The target is HigA, an antitoxin from cyanobacteria of the order Nostocales. The site is a broad, largely helical surface where exposed hydrophobic side chains lie among acidic ones, with loops along its edges.

Target sequence, possibly a single domain: MQNMTNKIGNKTLGTPKTYLELITAFPPRKITSEEELAITQNIIDSLLDQENLTTDERDYLHLLGLVVSEYEEENYPVADIYGVELLKVLMTELNLQPKDLMPIFADETIISDILSGEQPLTIEQIEKLSNFFHVSPSVFLKNV

Starting design, a 64-residue minibinder: MSLELYKALKRIFKSYGDDRFIFRARIYYRFEEKLKDLSEEEKEKYIEKIDPEFYKFLKKFKEK

Here is the predicted structure of the unmutated complex.
């Protein structure tokens, strides 16, 4: 398997490999062990280190990503996020301050109380947030 | 991509029933360690190089 990593990392020696050549050199399979995960991840890392990727290389990278994702969802699930915690992440990632949410909330005191957990989001506020962020209102509700 | 952004995108894409970007978001969450010292501009160029479709989505998402 380490030789496989060298083959992919050796793109500077000639023409890029086609999708079929990539599949043949390392056929992706369902990952069932940490060892298989590590081998697959090393191949992903080698592709990500390349300066440029062809369409075939991107397609192969994404195929490897699918099998890794399946394994990681089964073995390292990530906790769900919704409601006010989701709102906080959206504000951080979009560089929004409480003042930017004034069109949704009556004033900054209400915004502060919602972000601190002092009061819950109302259905009206959820609808306004969903419109503002272009997301389904359901993301702000606990899963049923 | 950060863990928190990955969680947010996963929640959003599941609400649409759109699994294609969940797998892509997970790939980019996984290489955060590789990219952690890069500027936001450099990270965006890296994503654009390897997945132009996901880059276009992320750029629209961040235009708020």
């Amino acid at each position: 398997m380490q030789n496989m990593t060298n083959k992919i990392g050796n793109k500077t020696l000639g023409t890029p490999k086609t999708y079929l050549e990539l599949i043949t050199a390392f056929p992706p399979r369902k990952i069932t062990s940490e060892e298989e995960l590590a081998i697959t991840q090393n191949i992903i890392d080698s592709l990500l280190d390349q300066e440029n990727l062809t369409t075939d290389e991107r397609d192969y990278l994404h195929l490897l990503g699918l099998v890794v994702s399946e394994y990681e969802e089964e073995n390292y699930p990530v906790a769900d996020i919704y409601g006010v915690e989701l709102l906080k992440v959206l504000m951080t990632e979009l560089n929004l301050q409480p003042k930017d949410l004034m069109p949704i909330f009556a004033d900054e005191t209400i915004i502060s109380d919602i972000l601190s957990g002092e009061q819950p989001l109302t259905i009206e506020q959820i609808e306004k947030l969903s419109n503002f962020f272009h997301v389904s209102p359901s993301v702000f509700l606990k899963n049923v | 991509m950060s863990l928190e952004l990955y969680k947010a995108l996963k929640r959003i894409f599941k609400s649409y029933g759109d699994d294609r970007f969940i797998f892509r978001a997970r790939i980019y969450y996984r290489f955060e360690e590789k990219l952690k010292d890069l500027s936001e501009e450099e990270k965006e160029k890296y994503i654009e190089k390897i997945d132009p479709e996901f880059y276009k989505f992320l750029k629209k998402f961040k235009e708020k």

All structures and outcomes here were computed, and none was measured in an experiment.

The binder began with four helices. Helix 1 ran past the target's Glu73, Val78 to Tyr82, Glu93 and C-terminal segment, while helix 2 covered the surface from Leu48 to Glu73. Helix 3 met the loop around Glu51, and helix 4 reached Leu94. Each variant was made from, and compared with, the best design so far, called the template.

The first variant, Y28R in helix 2, was a poorer predicted binder. The binder's Tyr28 had only grazed the target's His62, and arginine found no steady partner. The hydrogen bond from binder Asp51 to His62 also disappeared, so the aromatic ring may have been supporting its neighbors.

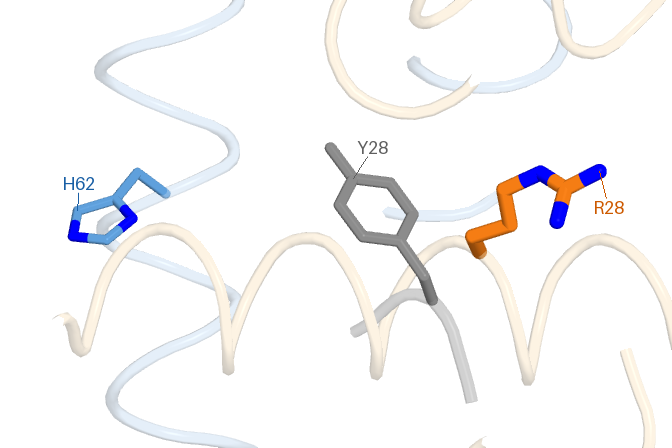
Y28R near the target's His62, with the old side chain in gray, the new one in orange and target residues in blue. Throughout, dashed lines are the polar contacts of just the one model drawn; only those that persist from model to model count as bonds in the text.

Y46K, in helix 3, gave a better predicted binder and became the template. Tyrosine had rested against the target's Leu48 and hydrogen-bonded to its backbone. Lysine gave up the packing but bonded to the backbones of both Leu48 and Gln50, while binder Lys49 gained a salt bridge to Glu51. A flexible, positive side chain probably suits the carbonyls exposed where this target helix ends.

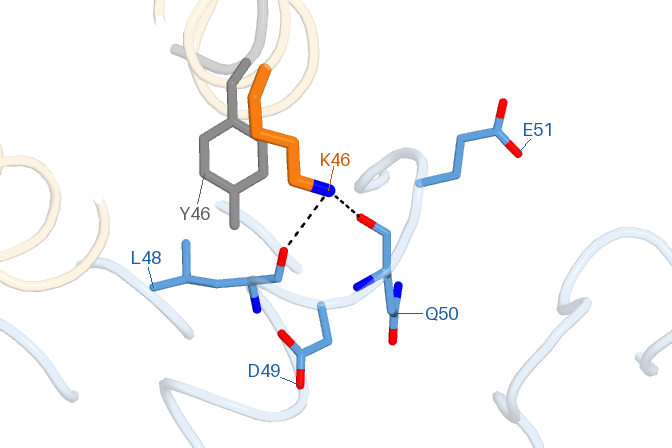
Y46K with the target's Leu48, Asp49, Gln50 and Glu51.

With L5H, in helix 1, the design became a poorer predicted binder. Histidine lay against the target's Glu93 as leucine had, and added a hydrogen bond to it. The contacts do not explain the decline, though an exposed hydrogen bond often gains little because water competes for both partners.

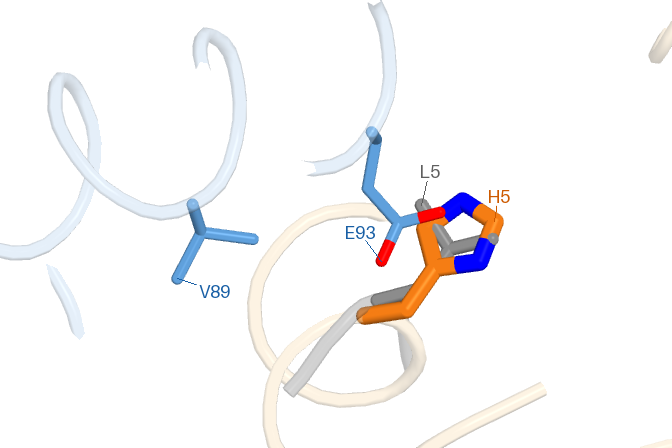
L5H beside the target's Val89 and Glu93.

K49F produced a far poorer predicted binder. Phenylalanine reached the target's Asn52 and Leu53, but the helix 3 salt bridge to Glu51 was gone, as was the one from binder Arg30 to Glu72. Hydrophobic contact was apparently a poor substitute for charge pairing at this loop.

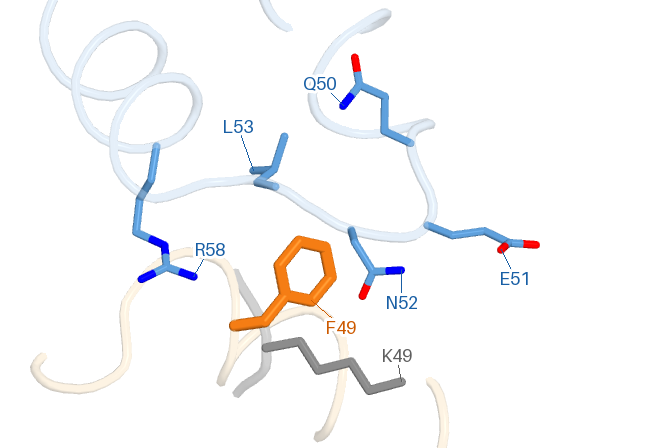
K49F with the target's Glu51, Asn52, Leu53 and Arg58, the old binder laid onto the new pose.

The I12N variant was a much poorer predicted binder. In helix 1, isoleucine had sat against the target's Val135. Asparagine still touched it and hydrogen-bonded to the Ser136 backbone, while binder Tyr16 switched its backbone partner from His134 to Ser136. The new bonds probably could not repay the cost of putting an amide against a hydrophobic patch.

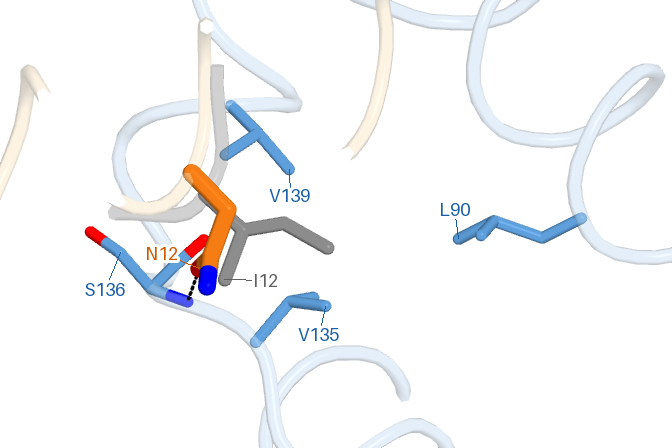
I12N among the target's Leu90, Val135, Ser136 and Val139.

Next came S2E/K46Q, a far poorer predicted binder. Near the binder's N-terminus, Ser2 had hydrogen-bonded to the target's Glu93, whereas glutamate made no lasting contact and may have been repelled. Glutamine at 46 lost lysine's bonds to the Leu48 and Gln50 backbones. Both mutations made the binder more negative against an acidic surface, but their effects cannot be separated.

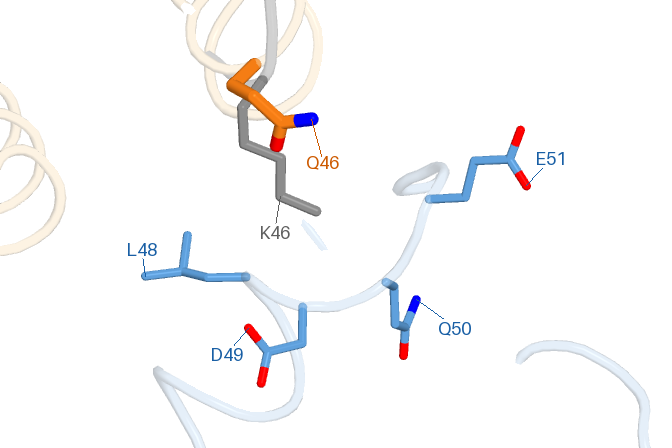
K46Q with the target's Leu48, Asp49, Gln50 and Glu51.

Pairing R24Y/K34R in helix 2 yielded a poorer predicted binder. Arg24 had leaned on the target's His62, a contact tyrosine did not keep. Arg34 retained lysine's salt bridge to Asp45 and added one to Asp49, yet helix 2 lost packing against Leu48, Gly65 and Leu66. That loosening may have outweighed the extra charge pair, whichever mutation caused it.

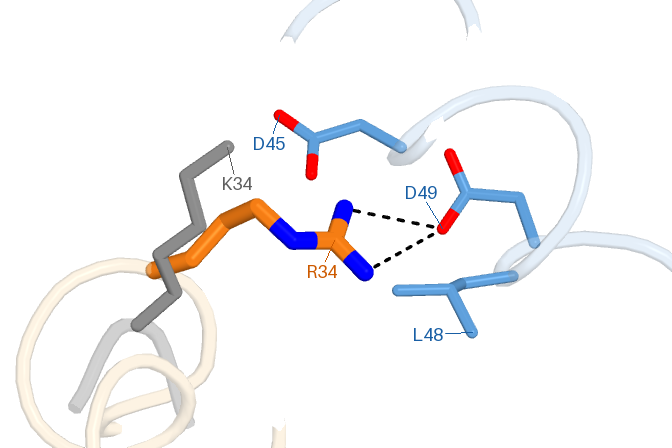
K34R near the target's Asp45, Leu48 and Asp49.

P52W, at the start of helix 4, was a far poorer predicted binder. Both proline and tryptophan merely brushed the target's Arg58, but binder Arg24 and Asp51 lost their contacts with His62. Proline likely helped shape the turn that positions Asp51.

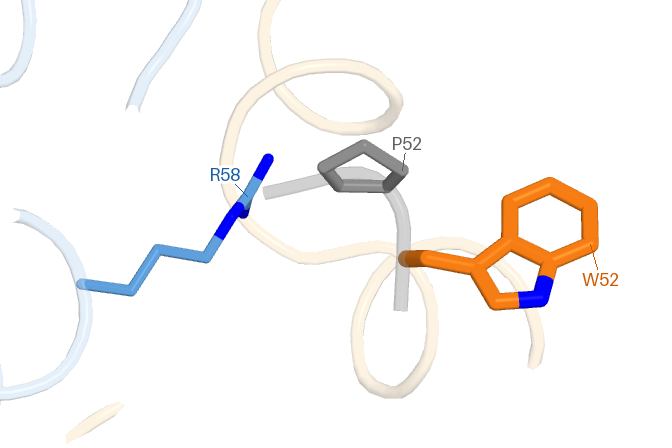
P52W near the target's Arg58.

R26H/F31Y made a better predicted binder, and both helix 2 mutations were carried forward. Histidine stayed against the target's Ser69 and Glu72, trading arginine's salt bridges to Glu72 and Glu73 for a hydrogen bond to Glu72. Tyrosine kept phenylalanine's contact with Leu48, touched Asp45 and hydrogen-bonded to Asp49. A ring tipped with a hydroxyl plausibly suits a leucine bordered by acids, although neither mutation was tested alone.

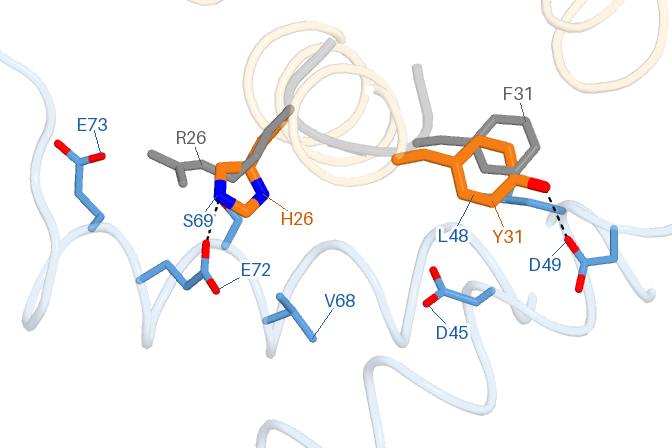
R26H/F31Y with the target's Asp45, Leu48, Asp49, Ser69, Glu72 and Glu73.

L5F left predicted binding essentially unchanged, and the template kept leucine. Phenylalanine lay against the target's Glu93 in the same way. Together with the histidine result, this suggests that a nonpolar side chain matters more here than its exact shape.

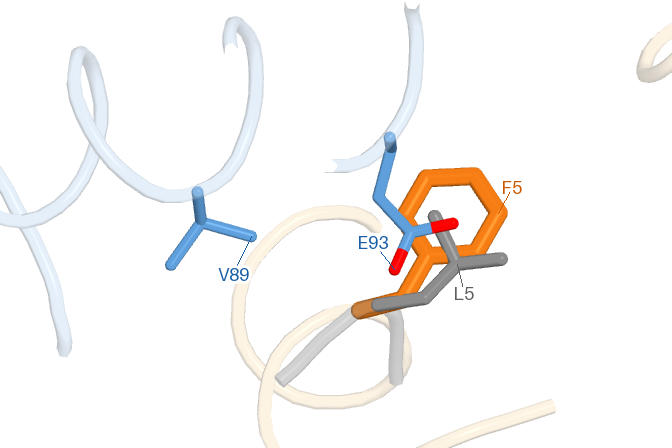
L5F beside the target's Val89 and Glu93.

The double mutant R11Q/R24S was a much poorer predicted binder. From helix 1, Arg11 had formed a salt bridge with the target's Asp80, contacted Ile81, Tyr82 and Val139, and bonded to the backbones of Ser138, Val139 and Leu141. Glutamine only touched Leu86 and Val139. Serine at 24, meanwhile, scarcely reached His62, so either mutation could have been responsible.

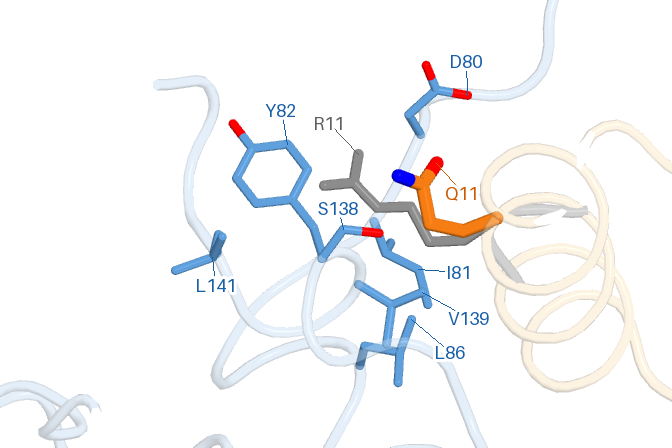
R11Q with the target's Asp80, Tyr82, Leu86, Val139 and Leu141.

A single mutation, R11F, gave a poorer predicted binder. The ring contacted the target's Asp80, Ile81, Tyr82 and Val139 without arginine's polar bonds. Binder Leu3 and Tyr6 also came away from Val78, and Glu4 from Val89, suggesting that the rigid ring displaced the start of helix 1.

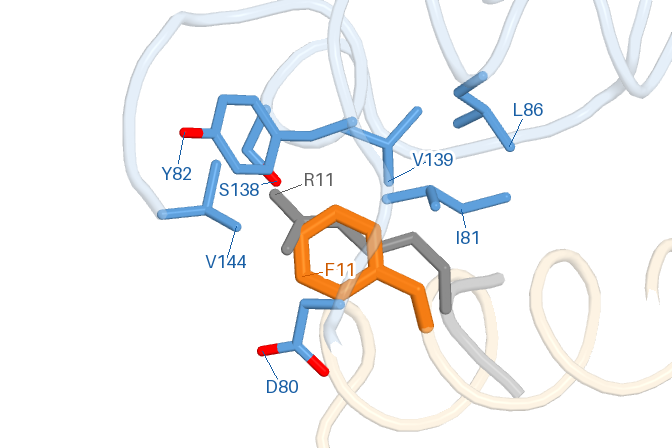
R11F among the target's Asp80, Ile81, Tyr82 and Val139.

R11V was neither a better nor a poorer predicted binder, and arginine stayed. Valine nestled against the target's Asp80, Tyr82 and Val139, while binder Lys10 took over the salt bridge to Asp80 and bonded to the Val78 backbone. Arginine's elaborate network thus seemed replaceable by compact packing and a neighboring charge.

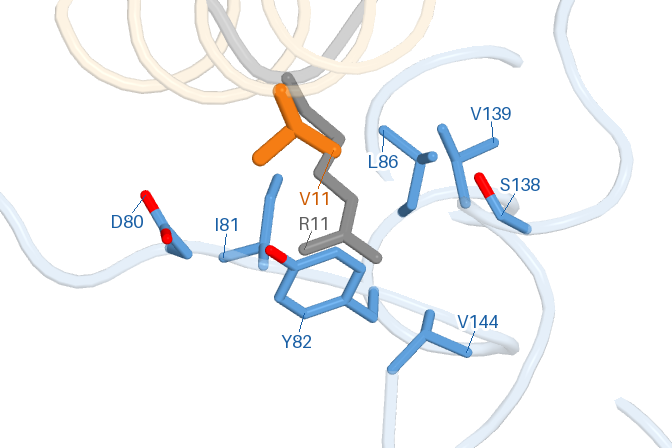
R11V among the target's Asp80, Ile81, Tyr82 and Val139.

Y28W was a better predicted binder and became the new template. Tyrosine had made only glancing contact with the target's Leu48 and His62, whereas tryptophan settled against Leu48. Binder Ile50 shifted from Leu48 toward Asn52. The larger ring probably covered a hydrophobic surface that tyrosine hardly reached and arginine had not engaged.

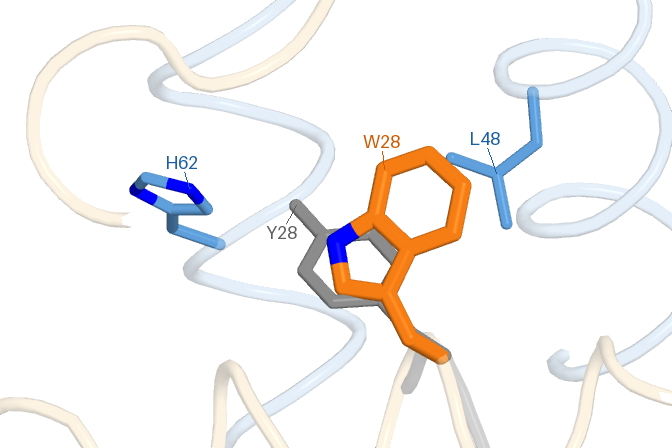
Y28W with the target's Leu48 and His62.

Repeated on this template, R11V was a comparable predicted binder and was not kept. Valine again swapped arginine's polar bonds for packing against the target's Asp80, Tyr82 and Val139. This time binder Lys14 supplied the salt bridge to Asp80, which may have compensated.

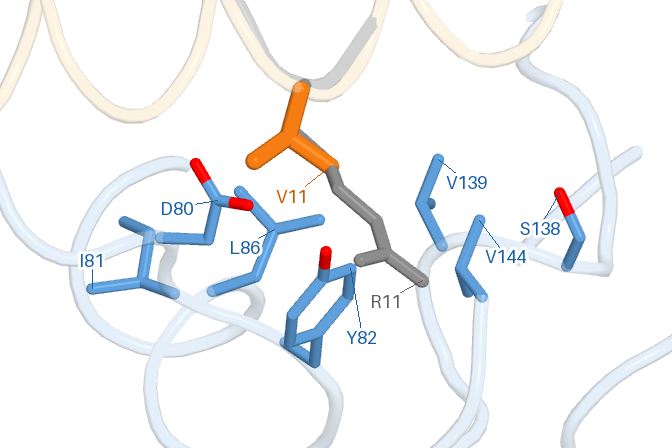
R11V on the Trp28 template, with the target's Asp80, Tyr82 and Val139.

F23I, in helix 2, made no real difference to predicted binding, so phenylalanine remained. Isoleucine preserved the contacts with the target's Gly65 and Leu66, and binder Ile27 picked up the one with His62 that phenylalanine had made. This shallow patch apparently accepted either hydrophobic shape.

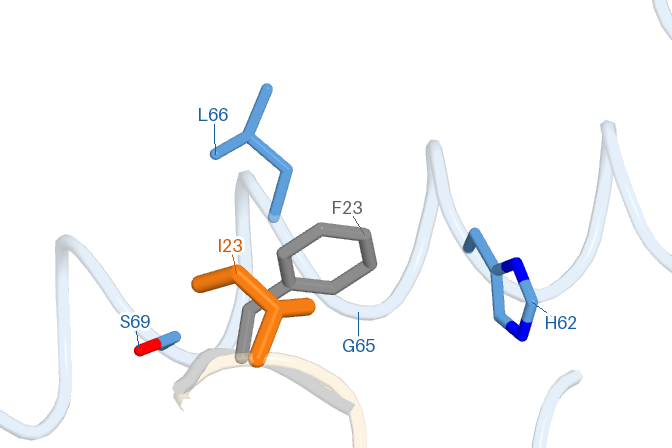
F23I with the target's His62, Gly65, Leu66 and Ser69.

On its own, R24S gave a far poorer predicted binder. Serine lost arginine's contact with the target's His62, and binder Phe23 and Asp51 let go of that histidine too. The long arginine side chain may organize this cluster. R24S could therefore account for the R11Q/R24S decline, leaving glutamine's effect unresolved.

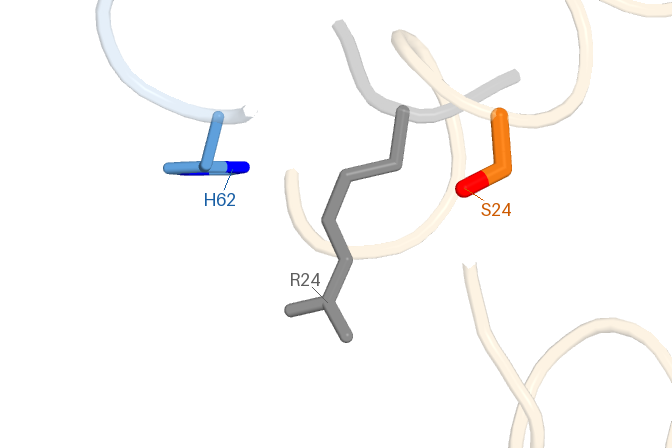
R24S near the target's His62.

R11V/L35I was about as good a predicted binder as the template, and was not adopted. Valine once more met the target's Asp80, Tyr82 and Val139, with binder Lys14 pairing with Asp80. Neither leucine nor isoleucine at position 35 of helix 2 made steady contact with the target.

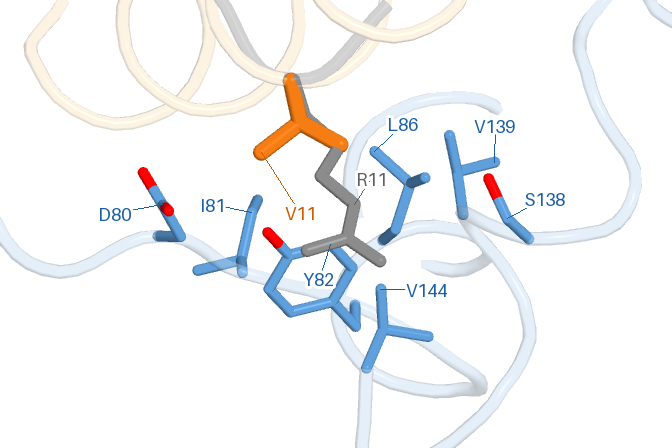
R11V, from the R11V/L35I variant, with the target's Asp80, Tyr82 and Val139.

The best design overall carried R26H/Y28W/F31Y/Y46K. It was a far better predicted binder than the starting design, and its interface was modelled with confidence.

Final sequence: MSLELYKALKRIFKSYGDDRFIFRAHIWYRYEEKLKDLSEEEKEKKIEKIDPEFYKFLKKFKEK

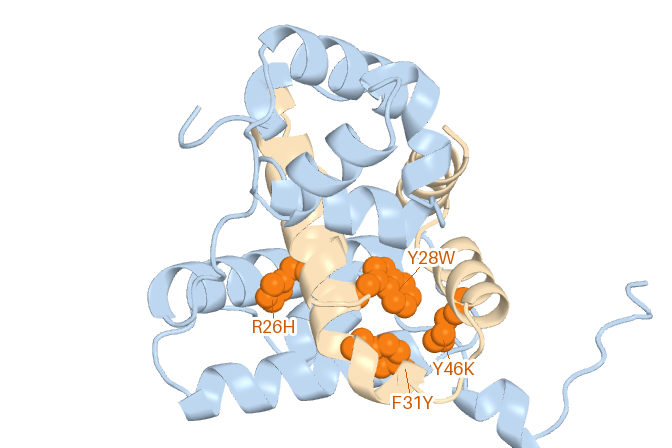
The final complex, with the target in pale blue, the binder in pale orange and side chains that differ from the start as orange spheres.

For this target, the predictions favor hydrophobic cover for Leu48, with polar groups around it. On the binder, that means a large aromatic at 28, lysine at 46 for the nearby backbone and lysine at 49 for Glu51. Tyr31, reaching Asp49, and His26, facing Glu72, are supported as a pair. The predictions also favor keeping the cluster around the target's His62, where binder Arg24 and Asp51 make contact and Pro52 probably holds the turn.

Nonpolar side chains are favored at binder position 12, against the target's Val135, and at 5, beside Glu93. Position 23 accepts phenylalanine or isoleucine, and position 11 accepts arginine or valine, the latter with a nearby lysine meeting Asp80. The predictions argue against polar replacements at 5 or 12, arginine at 28, serine at 24 and bulky rings at 11, 49 or 52. Extra hydrogen bonds or salt bridges alone were no guide to a better predicted binder.